# Shaping a minibinder against a bS18 acetyltransferase

A tryptophan, with its broad indole ring, sits on a strand of the [ribosomal protein bS18]-alanine N-acetyltransferase from Bacillota. Helices and loops complete the site, which was the target for a 73-residue minibinder.

Target sequence: MTNDKENLTLRACSINNLSHLLRIENRCFDNPWTINMLVSEILNQDTHFLCLCKDDEMVGYISLWLVLDNANINNLAIDKPFQNSGYGSYLLNKSIEALKTKNIKEVTLEVRQSNEAALKLYKANGFDIIGVRKDYYIKPTEHAYIMSKRI

Starting binder: MSKKEKLKKLRKRMYKLLDKIEKVFEKKGIDDPWSRNLIRYYREFIEEAAKYKKKLERKERYMKIVLKLFENE

All structures and outcomes were computational predictions, not confirmed by measurement. Each variant was made from, and compared with, the best design so far, called the reference. All changes were in the binder.

## 1. N37S/Y41W/F45Y

These changes fell in the binder's second helix. The starting design could not be placed reliably on the target, so the old residues had no assignable partners. The modelled interaction stayed about the same. A smaller polar side chain and two altered rings left the placement uncertain, and the reference stood.

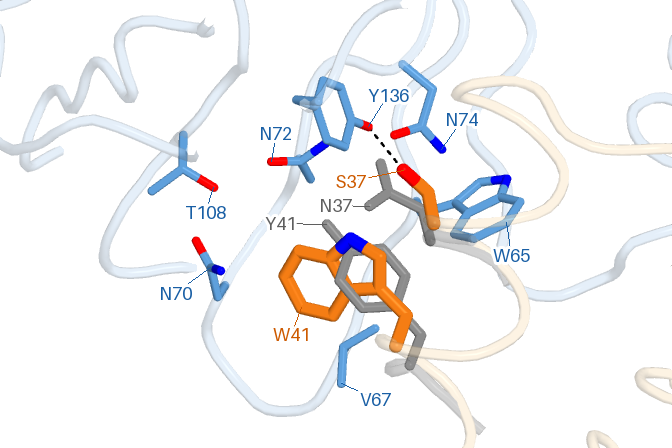
Y41W and N37S with target Trp65, Val67 and Asn74, showing old side chains in gray, new ones in orange and target residues in blue. In every panel, a dashed line is a polar contact in that particular model; the description keeps to bonds found in a majority of the models.

## 2. P33V/W34L

Binder Pro33 and Trp34, early in that helix, likewise had no known partners. The calculation disfavored replacing them with branched aliphatic residues. Losing a rigid proline or a large aromatic surface may have mattered, but without a dependable pose, contacts could not explain the result.

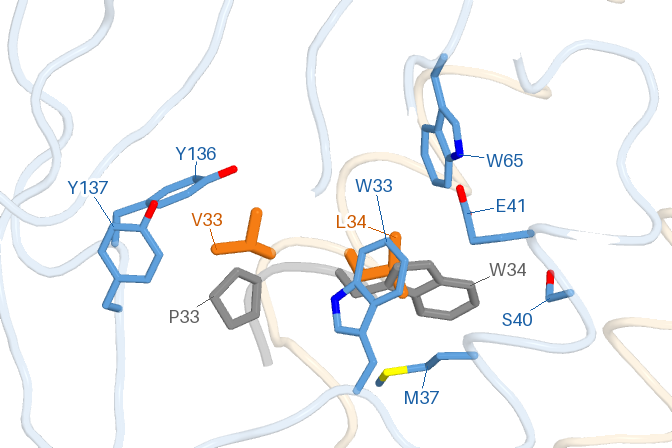
W34L and P33V with target Trp33, Met37, Tyr136 and Tyr137.

## 3. W34R/N37I

Still without defined contacts, binder Trp34 became positively charged and Asn37 hydrophobic. The modelled interaction got weaker, and the pose remained unsettled. This variant and the previous one had both removed Trp34, which hinted at a role for its ring without isolating it.

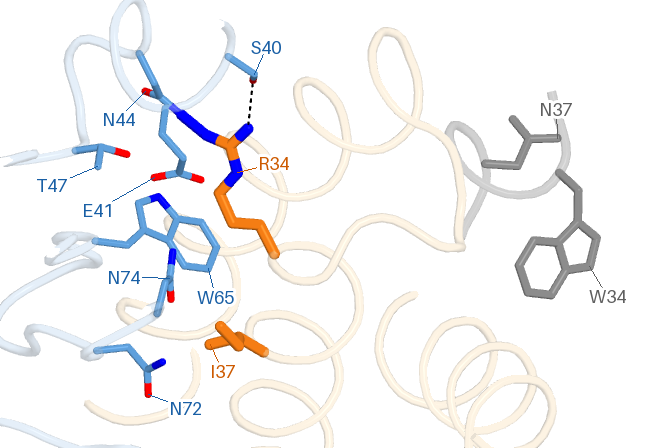
W34R and N37I with target Ser40, Glu41 and Trp65, the old binder laid onto the new pose.

## 4. L38K/E48K

Lysines replaced Leu38 and Glu48 in the second helix of the still unplaced binder. The modelled interaction got much stronger, and this variant became the reference.

A definite pose emerged. Binder Lys38 formed a salt bridge with target Glu41 and lay against target Trp65, while binder Lys48 rested on target Val67. Lysine pairs a charged tip with a hydrocarbon stem, which plausibly suited an acid beside an aromatic ring. The two changes shared the credit.

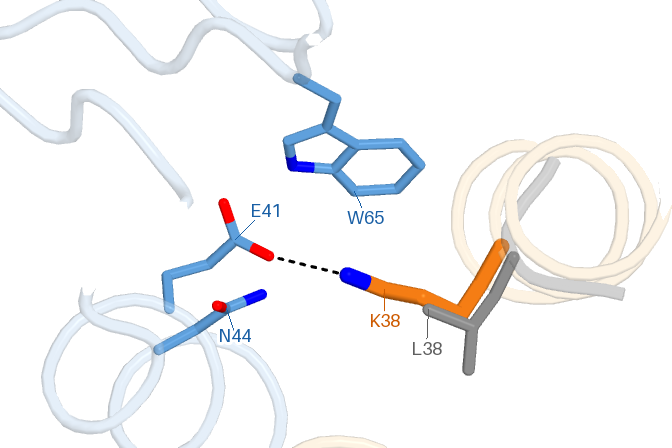
L38K with target Glu41, Asn44 and Trp65.

## 5. L7I/N37G/E44Y

Binder Leu7, in the first helix, had no lasting partner. Asn37 contacted target Trp65 and hydrogen-bonded to target Asn74, while binder Glu44 grazed target Val67. The calculation showed no clear preference, so the reference stayed.

Gly37 only brushed target Trp65 and Tyr136, Tyr44 settled against target Val67, and binder Glu73 lost a hydrogen bond to target Asn36. Gains and losses may have cancelled.

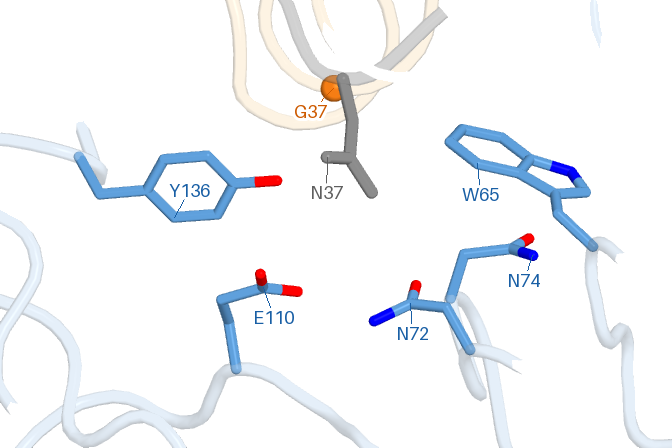
N37G with target Trp65, Asn74 and Tyr136.

## 6. R36K/Y62F

Binder Arg36 hydrogen-bonded to the backbone of target Asp135 and Tyr136. Tyr62, in the binder's third helix, covered target Leu43, Asn44 and Gln45 and bonded to the Gln45 backbone. The modelled interaction was essentially unchanged, and neither change was kept.

Lys36 retained the bond to target Tyr136, and Phe62 preserved the ring contacts without the hydrogen bond. The hydroxyl therefore seemed dispensable.

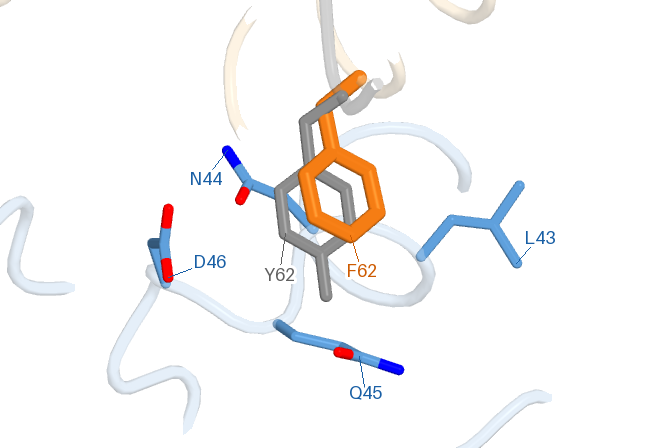
Y62F with target Leu43, Asn44 and Gln45.

## 7. D32N/P33A/N37H

Asp32, in a binder loop, skimmed target Met37 and Ile138. Binder Pro33 leaned on target Tyr136 and Tyr137, and Asn37 met target Trp65 and Asn74. This variant was disfavored by the calculation.

Ala33 reached only target Tyr137. His37 stayed on target Trp65 but now touched Asn72 and bonded to Tyr136, while binder Glu73 lost its bond to target Asn36. Proline rings fit well against aromatic faces, so losing that fit was one possible cost.

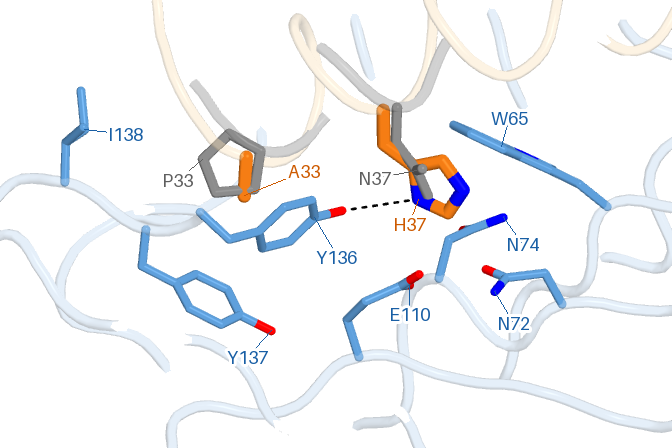
N37H and P33A with target Trp65, Asn72, Tyr136 and Tyr137.

## 8. K38F/E44R

Binder Lys38 paired with target Glu41 beside Trp65, and binder Glu44 lightly touched target Val67. With phenylalanine and arginine in their places, the modelled interaction weakened.

Phe38 still met target Trp65 but could not form the salt bridge. Arg44 found no stable partner, and binder Lys48 left target Val67. Together with the original leucine, this suggested that hydrophobic contact alone served position 38 poorly.

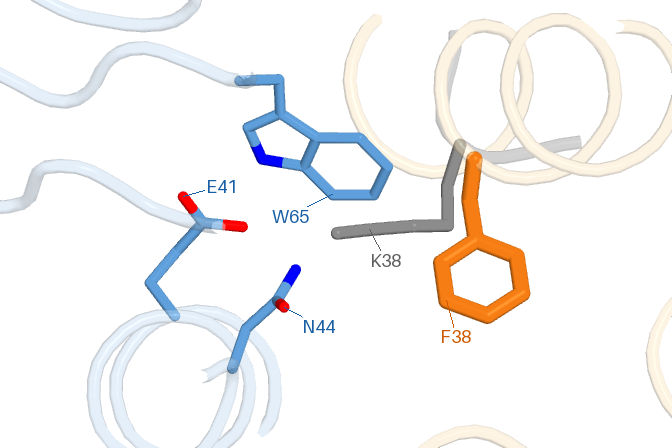
K38F with target Glu41 and Trp65.

## 9. I30K/Y52H/L69I

In the binder's loops, Ile30 grazed target Met37 and Tyr52 lay against target Leu68. Binder Leu69, in the third helix, contacted target Val39 and Ser40, its backbone bonding to Asn36. The calculation favored the variant, and all three changes entered the reference.

Lys30 and His52 kept their predecessors' partners, while Ile69 rested against target Asn36 and Ser40. Binder Arg36 lost its bond to target Asp135. These modest shifts did not readily explain the gain.

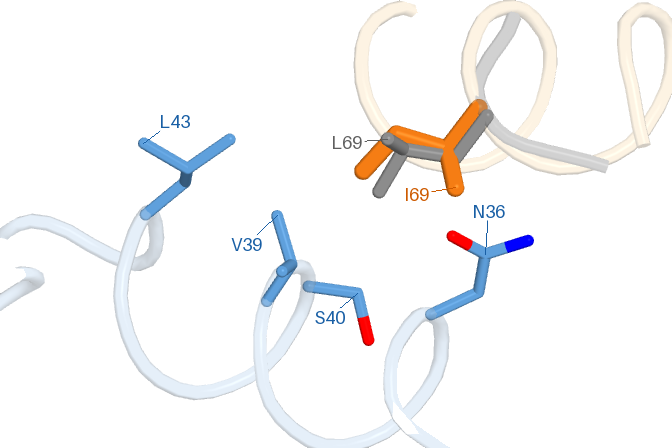
L69I with target Asn36, Val39 and Ser40.

## 10. N37G/Y42F/E71K

Binder Asn37 now touched target Trp65 and bonded to Asn74 and Tyr136, whereas binder Tyr42 and Glu71 had no persistent partners. The modelled interaction got stronger, making this the new reference.

Gly37 merely brushed target Trp65, and Phe42 and Lys71 stayed clear. Binder Trp34 gained contact with target Ser40, and binder Arg58 with target Gln45, although binder Tyr41 and Ile69 each lost an interaction. Glycine may have let the helix reseat, but it had brought no net gain in variant 5, so the cause remained open.

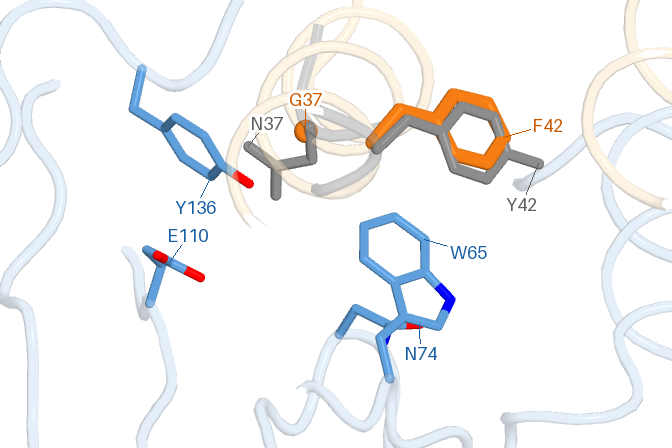
N37G and Y42F with target Trp65, Asn74 and Tyr136.

## 11. D32Y/K59L

Binder Asp32 lay at the fringe of target Met37 and Ile138. Lys59, in the binder's third helix, hydrogen-bonded to target Asn44 and formed a salt bridge with Asp46. The changes weakened the modelled interaction.

Tyr32 only skimmed target Ile138, and Leu59 lost hold of the target. Leucine can supply neither charge nor a side-chain hydrogen bond, making it the likelier liability beside this polar loop.

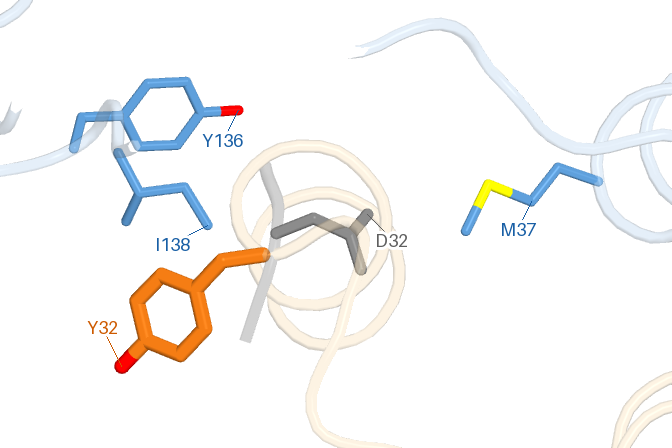
D32Y with target Met37 and Ile138.

## 12. K38R/Y41N/E44Y

Binder Lys38 engaged target Glu41 and Trp65, binder Tyr41 spanned target Trp65 and Val67, and binder Glu44 grazed that valine. The calculation disfavored this combination.

Arg38 preserved the lysine's contacts, and Tyr44 reached target Val67 and Leu68. However, Asn41 touched only target Trp65, and binder Lys48 shifted from target Val67 to Leu68. A short amide probably covered this hydrophobic strand less well than a ring.

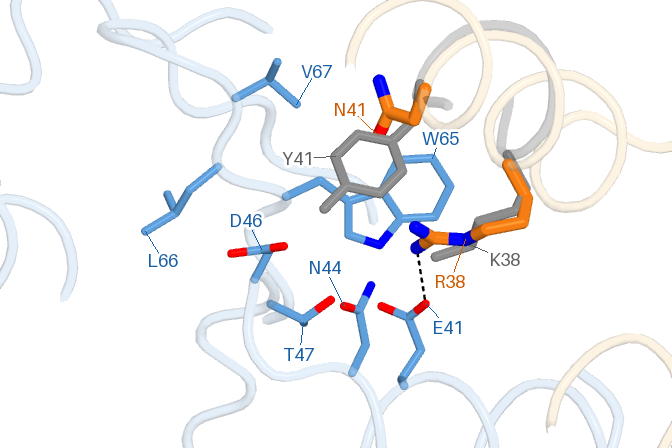
K38R and Y41N with target Glu41, Trp65 and Val67.

## 13. Y41L/E44V

Aliphatic residues replaced binder Tyr41, which lay across target Trp65 and Val67, and Glu44, at the edge of that valine. The modelled interaction got weaker.

Val44 remained peripheral, Leu41 reached only target Trp65, and binder Lys48 again moved to target Leu68. Polar and nonpolar replacements at 41 had now both lost the valine contact, suggesting that the ring's reach mattered.

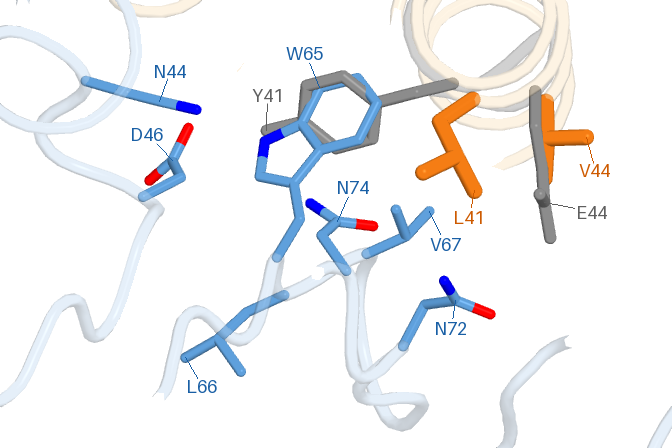
Y41L and E44V with target Trp65 and Val67.

## 14. D31L/D32S/I65N

All three old binder residues made only glancing contacts: Asp31 with target Ile138, Asp32 with target Met37 and Ile138, and Ile65 with target Leu43. The calculation strongly disfavored the variant.

Leu31 and Ser32 kept those light touches, Asn65 lost its partner, and binder Trp34 left target Ser40. The contacts hardly explained so large a drop. The aspartates may have stabilized the start of the binder's second helix, or Ile65 its core.

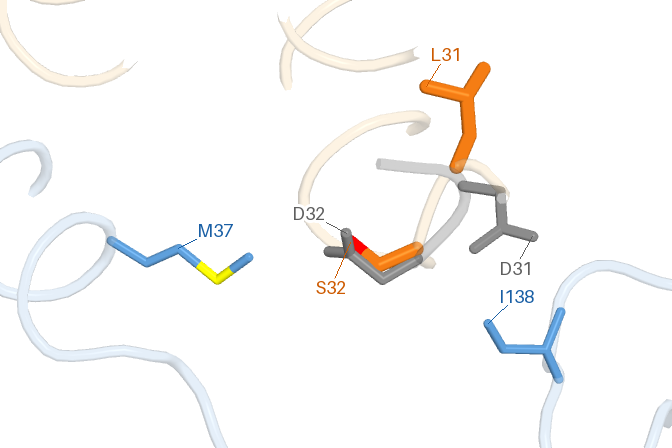
D32S and D31L with target Met37 and Ile138.

## 15. P33F/R36N/F45L

Binder Pro33 sat against target Tyr136 and Tyr137, Arg36 bonded to the backbone of target Asp135 and Tyr136, and Phe45 covered target Val67. A weaker modelled interaction followed.

Phe33 retained both tyrosines, but binder Asn36 made no lasting contact and Leu45 scarcely reached the valine. Since lysine had been tolerated at 36, asparagine was perhaps too short, though the smaller residue at 45 could also have contributed.

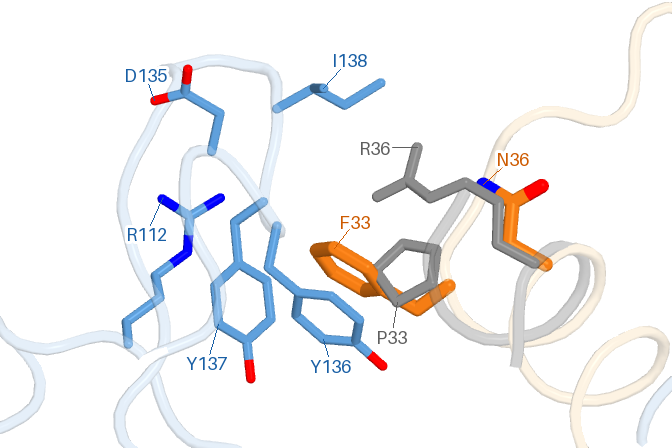
P33F and R36N with target Asp135, Tyr136 and Tyr137.

## 16. L7I/H52Y

Binder Leu7 had no regular partner, and His52 just reached target Leu68. The modelled interaction held roughly level, leaving the reference in place.

Ile7 also stayed clear, while the restored Tyr52 met target Leu68 more fully. That extra contact apparently counted for little, and histidine was an unlikely source of the gain in variant 9.

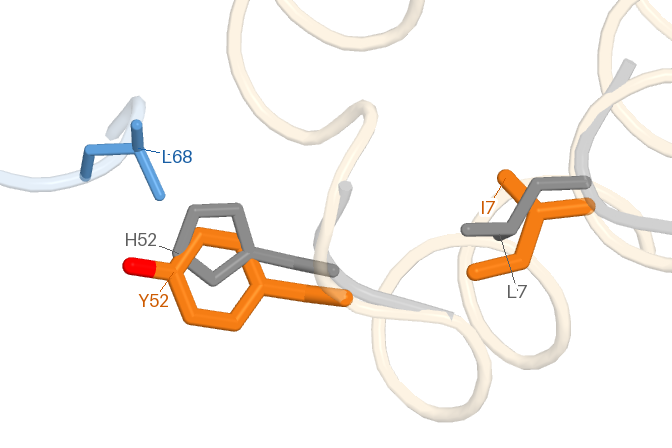
H52Y and L7I with target Leu68.

## 17. P33D/W34F/K55E

Binder Pro33 rested on target Tyr136 and Tyr137. Binder Trp34 nestled among target Trp33, Met37, Ser40 and Trp65 and hydrogen-bonded to Glu41, while binder Lys55 brushed target Leu68. This set was disfavored by the calculation.

Asp33 gained a salt bridge with target Arg112 and a bond to the Ile138 backbone, but left Tyr136, as did the hydrogen bond from binder Arg36. Glu55 had no partner. Phe34, smaller and lacking the indole NH, lost target Ser40, Trp65 and the hydrogen bond to Glu41. These losses probably outweighed the new polar contacts.

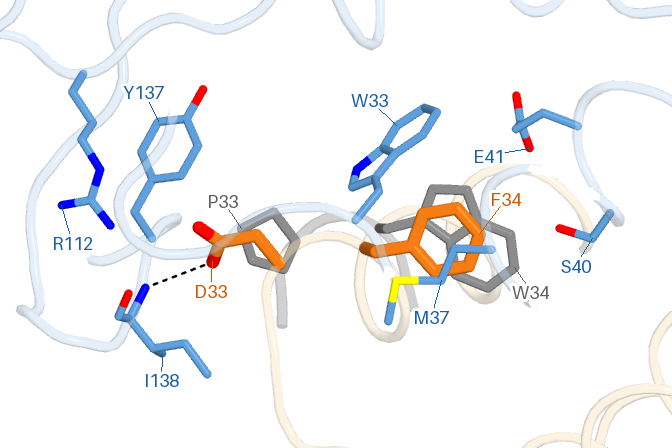
W34F and P33D with target Trp33, Met37, Glu41 and Arg112.

## What the target wants from a binder

The best design was variant 10, combining L38K/E48K, I30K/Y52H/L69I and N37G/Y42F/E71K. Its modelled interaction was far stronger than the starting design's, with a confidently predicted interface.

Final binder: MSKKEKLKKLRKRMYKLLDKIEKVFEKKGKDDPWSRGKIRYFREFIEKAAKHKKKLERKERYMKIVLKIFKNE

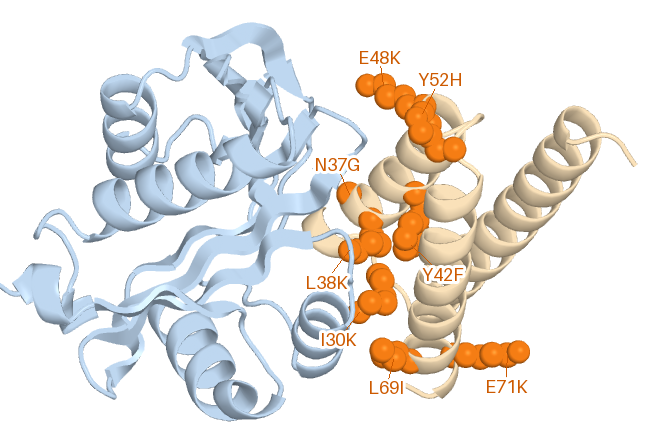
The whole final complex, with the target pale blue, the binder pale orange and side chains that differ from the start as orange spheres.

Along the binder's second helix, the predictions favored tryptophan at 34 and lysine at 38, both engaging target Glu41 and Trp65. They favored aromatic rings at 41 and 45, with Lys48, over target Val67. Binder Pro33 and a long hydrogen-bond donor at 36 suited the target loop around Tyr136. Binder Arg40, never varied, paired with target Glu110 despite the nearby positive charge of Arg133.

On the third helix, the favored design placed Arg58 and Lys59 by target Asp46, an aromatic ring at 62 by target Leu43, and hydrophobic Ile69 and Phe70 by target Asn36.

The predictions argued against removing the positive charge at binder positions 38 or 59, shrinking the rings at 34, 41 or 45, or replacing Asp31, Asp32 and Ile65 together. Because every variant combined changes, these single-position preferences remained inferences.